Interviewer: How does a helical binder hold on to a row of strands that mixes greasy side chains with polar backbone groups? That is the problem posed by our target, a lactoylglutathione lyase/glyoxalase I family protein from Pentapetalae.

The target reads: MAASFRWLLQLHKDVPKAARFYSEGLDFTVNVCTLRWAELQSGPLKLALMHSPIDQSTQKGYSSLLSFTVTDINSTVTKLMALGAELDGPIKYEVHGKVAAMRCIDGHLLGLYEPV

The starting minibinder, 64 residues long, reads: GEEERKELVRLAEEALEELKKYFSEEQIEYLREILYIDIIVVMATGHQQVFRNHLKMLVKQASQ

In silico complex, binder last:
């Protein structure tokens, strides 16, 4: 079959707000953003944000997970909380580094890892 | 513990093999790094089932 472009997909109630969250909080590039659909870029991967009227925070099993290596987990957590995310439990201090799980406004799980 | 981490790694590599049909080699290597970080996070925070569901969703969405 012909090659096609692929992306990771997330559903969000407020697409422009989600796009700003990822761009300001996690340094994604915003290629396109409309009220119903956005395309963000991080390295060679695209992240698509699609409007859904259903509140994902109430759905069982959580629909997606994205994780990021960060330089300063405490400052990143503070920045993401200011953008509307919440910690999902305490920051864990492991021998190999610091680890956190966060949830964005629409309930998607975010992982943060600061290696030693 | 360690046996569960090894299983999550195995599941991630199985998913990546399926995803090679739809993503370039560069994209697969980038995604592999993300998935390995995901495993570190879920093992530390107790979200292993979220990761298992995430892998299934990735393969399902790519195959559509």
């Amino acid at each position: 079959m012909a090659a096609s472009f692929r992306w990771l997909l997330q559903l969000h109630k407020d697409v422009p707000k989600a796009a700003r969250f990822y761009s300001e909080g996690l340094d994604f590039t915003v290629n396109v953003c409309t009220l119903r659909w956005a395309e963000l870029q991080s390295g060679p991967l695209k992240l698509a944000l699609m409007h859904s009227p259903i509140d994902q925070s109430t759905q069982k099993g959580y629909s997606s997970l994205l994780s990021f290596t960060v330089t300063d987990i405490n400052s990143t957590v503070t920045k993401l909380m200011a953008l509307g995310a919440e910690l999902d439990g305490p920051i864990k201090y492991e021998v190999h580094g610091k680890v956190a799980a966060m949830r964005c406004i629409d309930g998607h799980l975010l992982g943060l890892y600061e290696p030693v | 513990g360690e046996e569960e981490r090894k299983e999550l790694v195995r599941l991630a590599e199985e998913a990546l093999e399926e995803l090679k049909k739809y993503f370039s080699e560069e994209q697969i290597e980038y995604l592999r790094e993300i998935l390995y970080i995901d495993i570190i996070v879920v093992m530390a925070t107790g979200h292993q089932q979220v990761f298992r569901n995430h892998l299934k969703m990735l393969v399902k969405q790519a195959s559509q």

Designer: It has to cover the greasy surface without leaving buried polar groups unpaired. Every structure and effect here comes from comparing computed predictions, not from measurement.

Interviewer: The first round is Ala44Glu+Val50Met. Binder Ala44 touches target Glu94 and Val99, and binder Val50 touches target Leu109. Does this variant bind less well than the start?

Designer: Yes, far less well, by prediction, so the start remains the incumbent, our best so far. No reliable complex emerges. Repulsion from target Glu94 or crowding by methionine could be responsible.

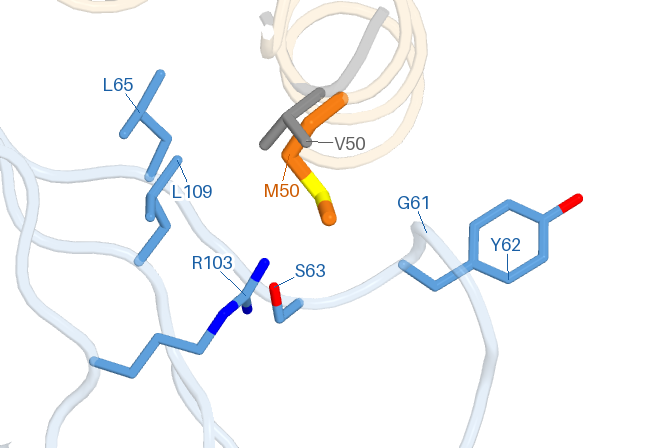
Val50Met, with the old side chain gray, the new one orange, and target residues including Leu65, Arg103 and Leu109 blue. In every panel, a dashed line is a polar contact in that particular model; the text follows the consensus of the predictions, so the two can differ.

Interviewer: In the binder's second helix, Ile37 rests on target Ser67 and Tyr113, while Asp38 touches target Leu65 and hydrogen-bonds to Ser67. Should Ile37Leu+Asp38Ser count as a gain?

Designer: Yes, it gains predicted binding and becomes the incumbent. Leucine additionally reaches target Phe68, while serine keeps the bond to target Ser67's side chain but not its backbone. Better packing or removal of a partly buried charge may explain it.

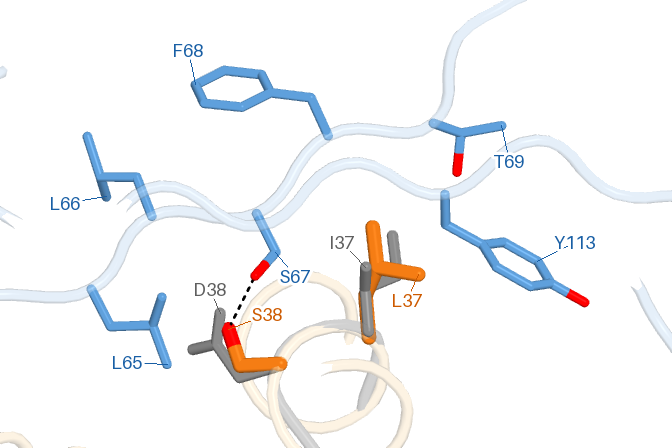
Ile37Leu+Asp38Ser beside target Leu65, Ser67, Phe68 and Tyr113.

Interviewer: Binder Glu26 leans on target Pro44. Tell me plainly whether Glu26Ala helps or harms.

Designer: Neither, really, in the prediction, and the incumbent stays. Alanine only grazes the proline, suggesting that this contact contributes little.

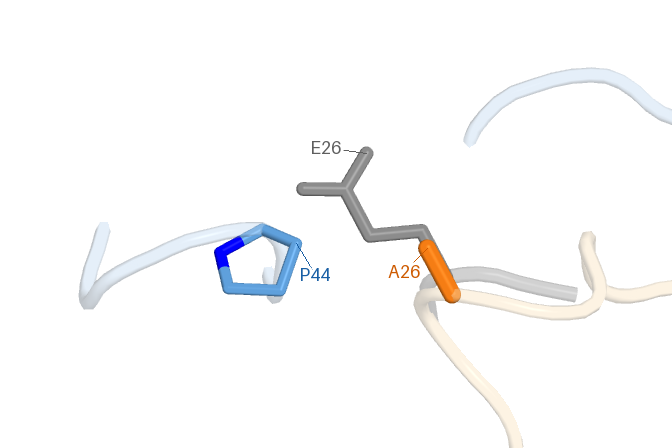
Glu26Ala beside target Pro44.

Interviewer: Binder Phe23, in a loop, contacts target Arg6, Trp7 and Leu45; binder Val41 contacts target Val99 and Gly111. Could Phe23Gln+Val41Ile cost some grip?

Designer: No, the modelled grip stays about as before, and neither substitution is kept. Glutamine bonds to target Arg6's backbone and isoleucine adds target Leu112 and Tyr113, while binder Tyr30 loses a bond to target Ser42. Gains and losses may cancel.

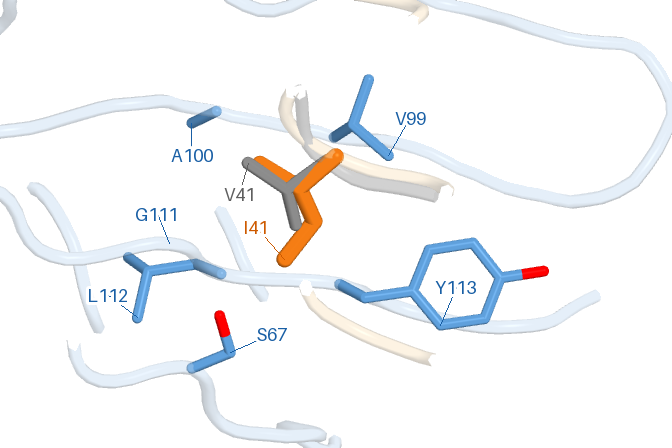
Val41Ile among target Val99, Gly111, Leu112 and Tyr113.

Interviewer: Now Val41Ile+Phe51Leu changes that same valine along with binder Phe51, which lies against target Leu65. Would you assess that as a better or a worse binder?

Designer: A far worse predicted binder, with no dependable placement. Since isoleucine is tolerated in the previous pairing, I suspect the lost aromatic ring, though neither substitution is isolated.

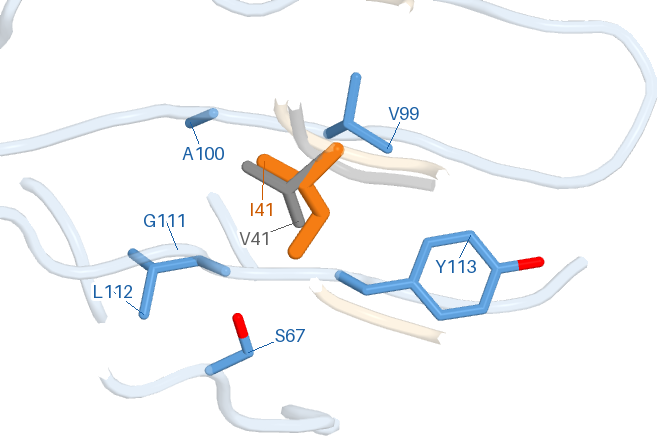
Val41Ile with target Ser67, Val99, Gly111 and Tyr113.

Interviewer: His54, in the binder's third helix, touches target Ser64 and Leu65 and bonds to the latter's backbone. Does His54Tyr bind less well than the incumbent?

Designer: No, it is predicted to bind better and is carried forward. Tyrosine gives up that bond but reaches target Leu66, as does binder Ile34, and binder Ser38 now bonds to target Leu65's backbone. Broader coverage of this strand probably helps.

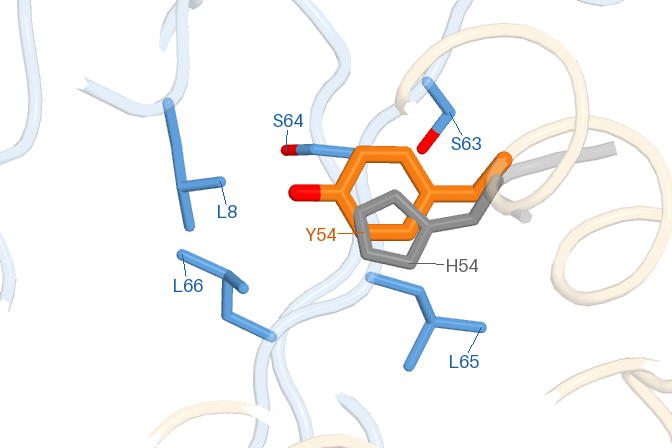
His54Tyr beside target Ser64, Leu65 and Leu66.

Interviewer: With that tyrosine lying across target Ser64, Leu65 and Leu66, should Tyr54Phe be considered a gain?

Designer: No, it loses a great deal of predicted binding. Phenylalanine touches the same residues, so the contacts don't explain the drop. The hydroxyl may suit these partly polar surroundings.

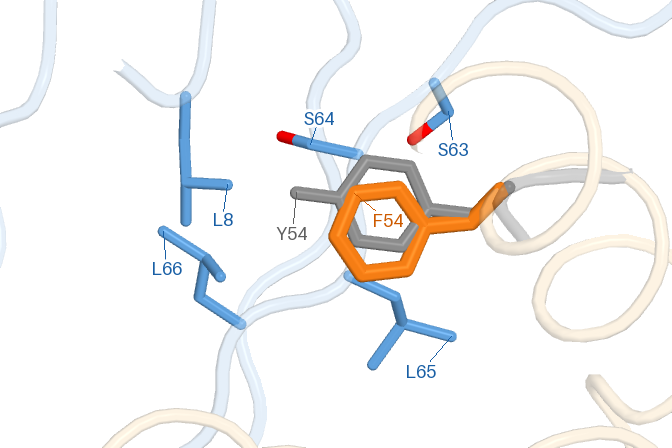
Tyr54Phe beside target Ser64, Leu65 and Leu66.

Interviewer: Binder Ser38 bonds to target Leu65 and Ser67, and binder Val50 sits against target Leu65 and Leu109. Does Ser38Asn+Val50Trp help or harm?

Designer: It harms predicted binding severely. Asparagine adds a bond to target Ser67's backbone, and tryptophan spreads to target Ser63, Ser64, Arg103 and His108, but binder Tyr54 loses target Leu66. The added bulk may disturb neighbouring packing.

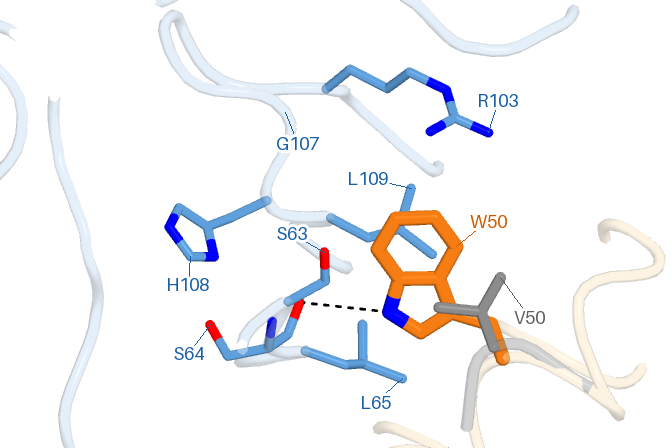
Val50Trp among target Ser63, Leu65, Arg103, His108 and Leu109.

Interviewer: Could Val50Trp alone, replacing that valine against target Leu65 and Leu109, cost some grip?

Designer: Yes, the computed grip loosens sharply. Tryptophan again bonds to target Ser64's backbone, but binder Ile34 loses target Leu66 and binder Ser38 loses its bond to target Leu65. The large ring appears to win its contacts at the expense of others.

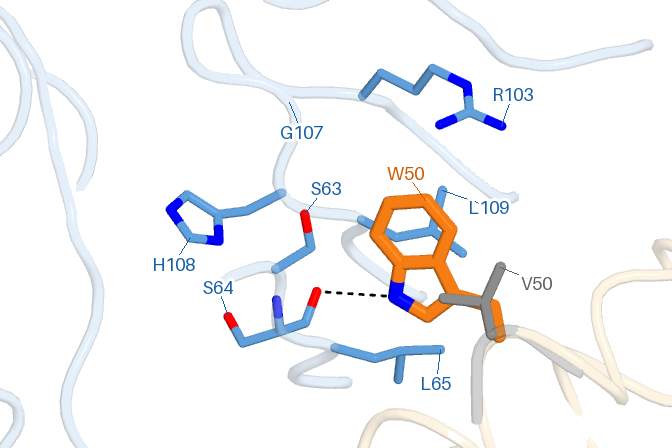
Val50Trp with target Ser64, Leu65, His108 and Leu109.

Interviewer: Binder Leu35 has no consistent target contact, while Ser38 has its bonds to target Leu65 and Ser67. Does Leu35Phe+Ser38Asn make a better or a worse binder?

Designer: A better binder, as modelled, and the new incumbent. Asparagine bonds to the backbones of both target residues and to Ser67's side chain; phenylalanine finds no lasting contact. An amide can both donate and accept hydrogen bonds, which suits an exposed strand, but an indirect contribution from phenylalanine remains possible.

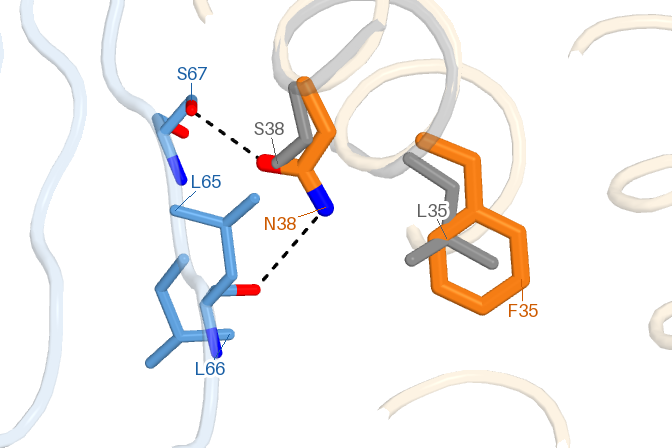
Leu35Phe+Ser38Asn with target Leu65, Leu66 and Ser67.

Interviewer: Binder Phe23 now touches target Arg6 and Trp7, and binder Leu31 meets target Leu8 and Leu45. Does Phe23Leu+Leu31Arg bind less well?

Designer: Yes, far less well in the prediction, which gives no trustworthy arrangement. Burying arginine's charge among leucines is probably costly, and losing the ring may hurt too.

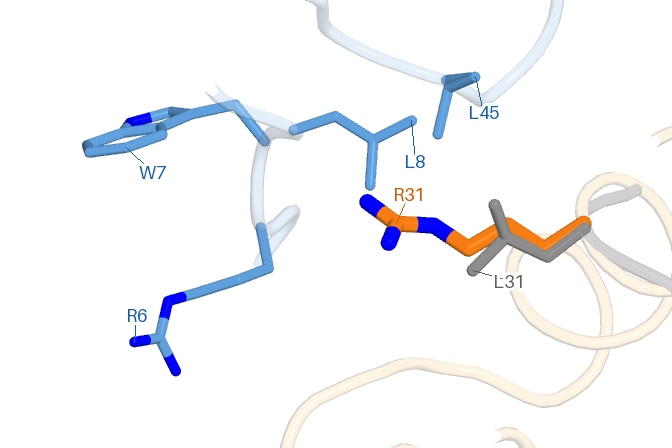
Leu31Arg, overlaid on the earlier design's pose, near target Arg6, Trp7, Leu8 and Leu45.

Interviewer: Binder Glu26 contacts target Pro44, and binder Ile34 contacts target Leu66. Should Glu26Val+Ile34Tyr count as a gain?

Designer: No, it loses predicted binding heavily. Valine makes no steady contact; tyrosine bonds to target Leu65's backbone, but binder Tyr30 loses its bonds to target Ser42. Since position 26 tolerates alanine, crowding by the new tyrosine seems the likelier cause.

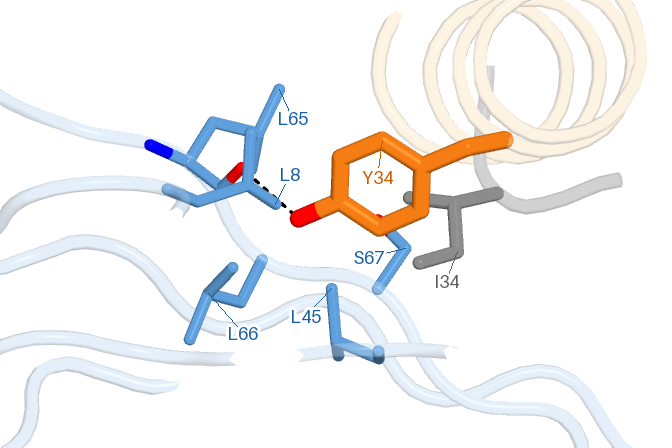
Ile34Tyr among target Leu8, Leu45, Leu65 and Leu66.

Interviewer: Binder Leu37 fits against target Ser67, Phe68 and Tyr113. Plainly, does Leu37Met help or harm?

Designer: It harms modelled binding. Methionine trades target Tyr113 for Thr69, suggesting that branched leucine fits better against the aromatic ring.

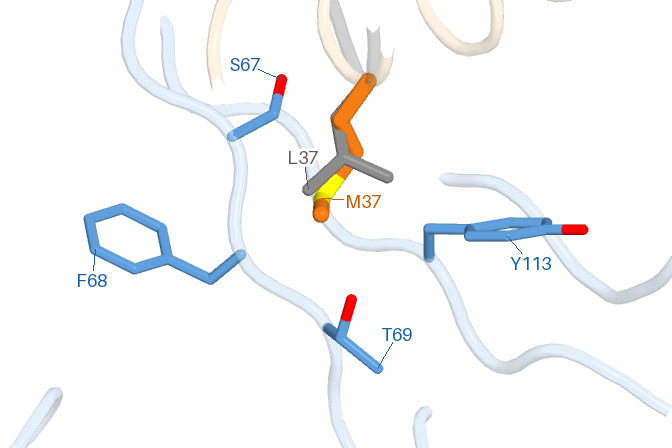
Leu37Met beside target Ser67, Phe68, Thr69 and Tyr113.

Interviewer: Tyr22, in the binder's first helix, only brushes target Ser4 and Arg6. Could Tyr22Phe cost any grip?

Designer: Yes, the predicted grip loosens greatly, and the binder's placement becomes uncertain. Such faint contacts don't explain why removing the hydroxyl matters.

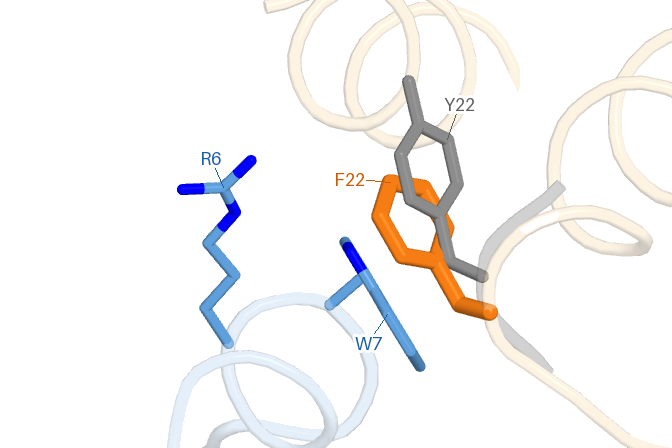
Tyr22Phe near target Arg6 and Trp7.

Interviewer: Binder Leu37 meets target Ser67, Phe68 and Tyr113, and binder Met57 meets target Tyr62. How would you assess Leu37Thr+Met57Tyr, better or worse?

Designer: A much worse binder is expected, with no convincing complex to inspect. Small, polar threonine may underfill leucine's space, or tyrosine may crowd the target loop.

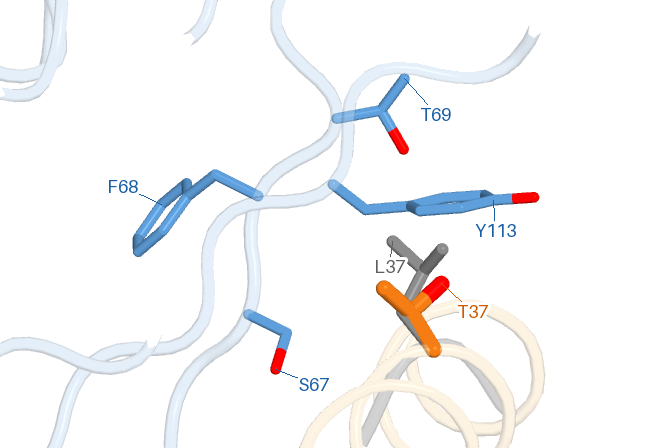
Leu37Thr with target Ser67, Phe68, Thr69 and Tyr113.

Interviewer: Phe23Leu+Glu26Phe replaces the binder's ring against target Arg6 and Trp7 and its glutamate against target Pro44. Does it bind less well than the incumbent?

Designer: Yes, far less well, as computed. Leucine shifts to target Phe5, and the new phenylalanine hardly reaches the proline. Binder Leu31 and Ile34 lose target Leu8 and Leu66 respectively, so the disturbance seems to spread along the second helix.

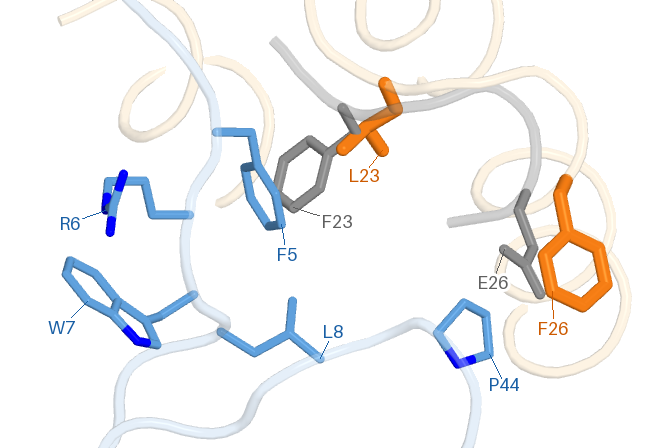
Phe23Leu+Glu26Phe near target Phe5, Arg6, Trp7 and Pro44.

Interviewer: Should Glu26Gln, at that contact with target Pro44, be considered a gain?

Designer: No, its predicted effect is neutral, and the incumbent stands. Glutamine keeps the proline contact, so the charge appears dispensable.

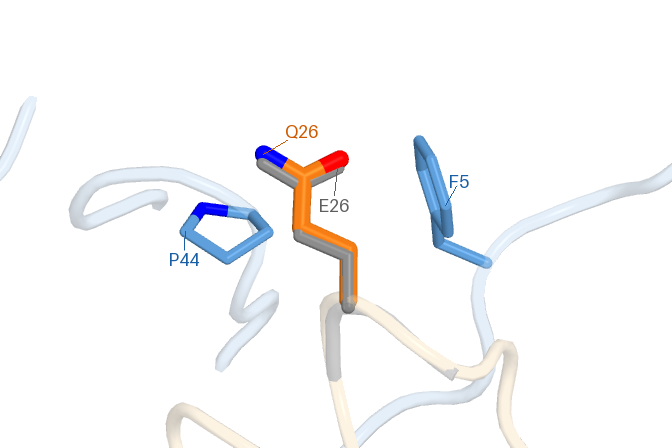
Glu26Gln near target Phe5 and Pro44.

Interviewer: Tell me whether Phe23Val, replacing the ring that touches target Arg6 and Trp7, helps or harms.

Designer: It harms predicted binding greatly. Valine moves to target Phe5, and binder Leu31 and Ile34 lose the same contacts as with Phe23Leu+Glu26Phe. Holding target Arg6 may be what matters, since glutamine does so through a hydrogen bond and is tolerated alongside Val41Ile.

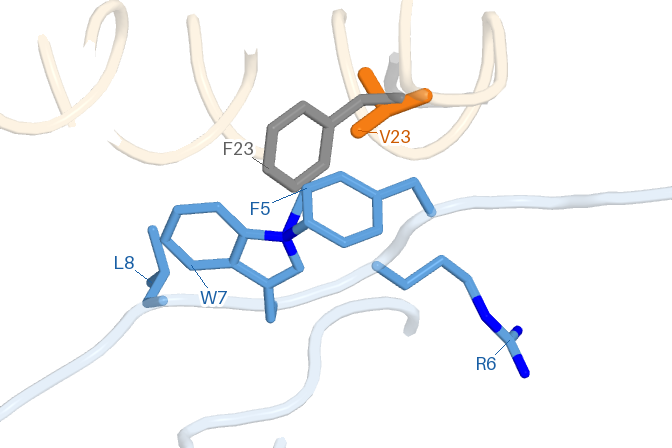
Phe23Val near target Phe5, Arg6, Trp7 and Leu8.

Interviewer: Which design is best overall?

Designer: The one carrying Leu35Phe+Ile37Leu+Asp38Asn+His54Tyr relative to the start. It is predicted to bind far better, with a confidently modelled interface.

Its sequence is: GEEERKELVRLAEEALEELKKYFSEEQIEYLREIFYLNIIVVMATGHQQVFRNYLKMLVKQASQ

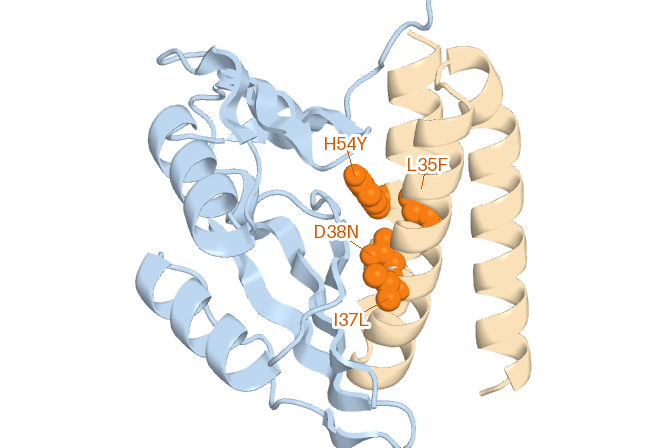
The final complex, with the target pale blue, the binder pale orange, and side chains that differ from the start as orange spheres.

Interviewer: So what does this target want from a binder?

Designer: The predictions favor close coverage of the target stretch from Ser64 to Phe68. On the binder, that means leucine at 37, also reaching target Tyr113; tyrosine, with its hydroxyl, at 54; and probably asparagine at 38 to pair with the backbone, though that gain comes together with Phe35. They also favor keeping binder Phe23 against target Arg6 and Trp7, binder Tyr30 bonded to target Ser42 and, for unclear reasons, binder Tyr22. Binder position 26 accepts alanine or glutamine.

They disfavor tryptophan in place of the binder's compact Val50, valine at 23, methionine at 37, and phenylalanine at 22 or 54. Paired substitutions warn, less certainly, against charge at 31 or 44, extra bulk at 34, and losing the ring at 51. Above all, they disfavor side chains that gain contacts of their own while pulling their neighbours off the target's strands.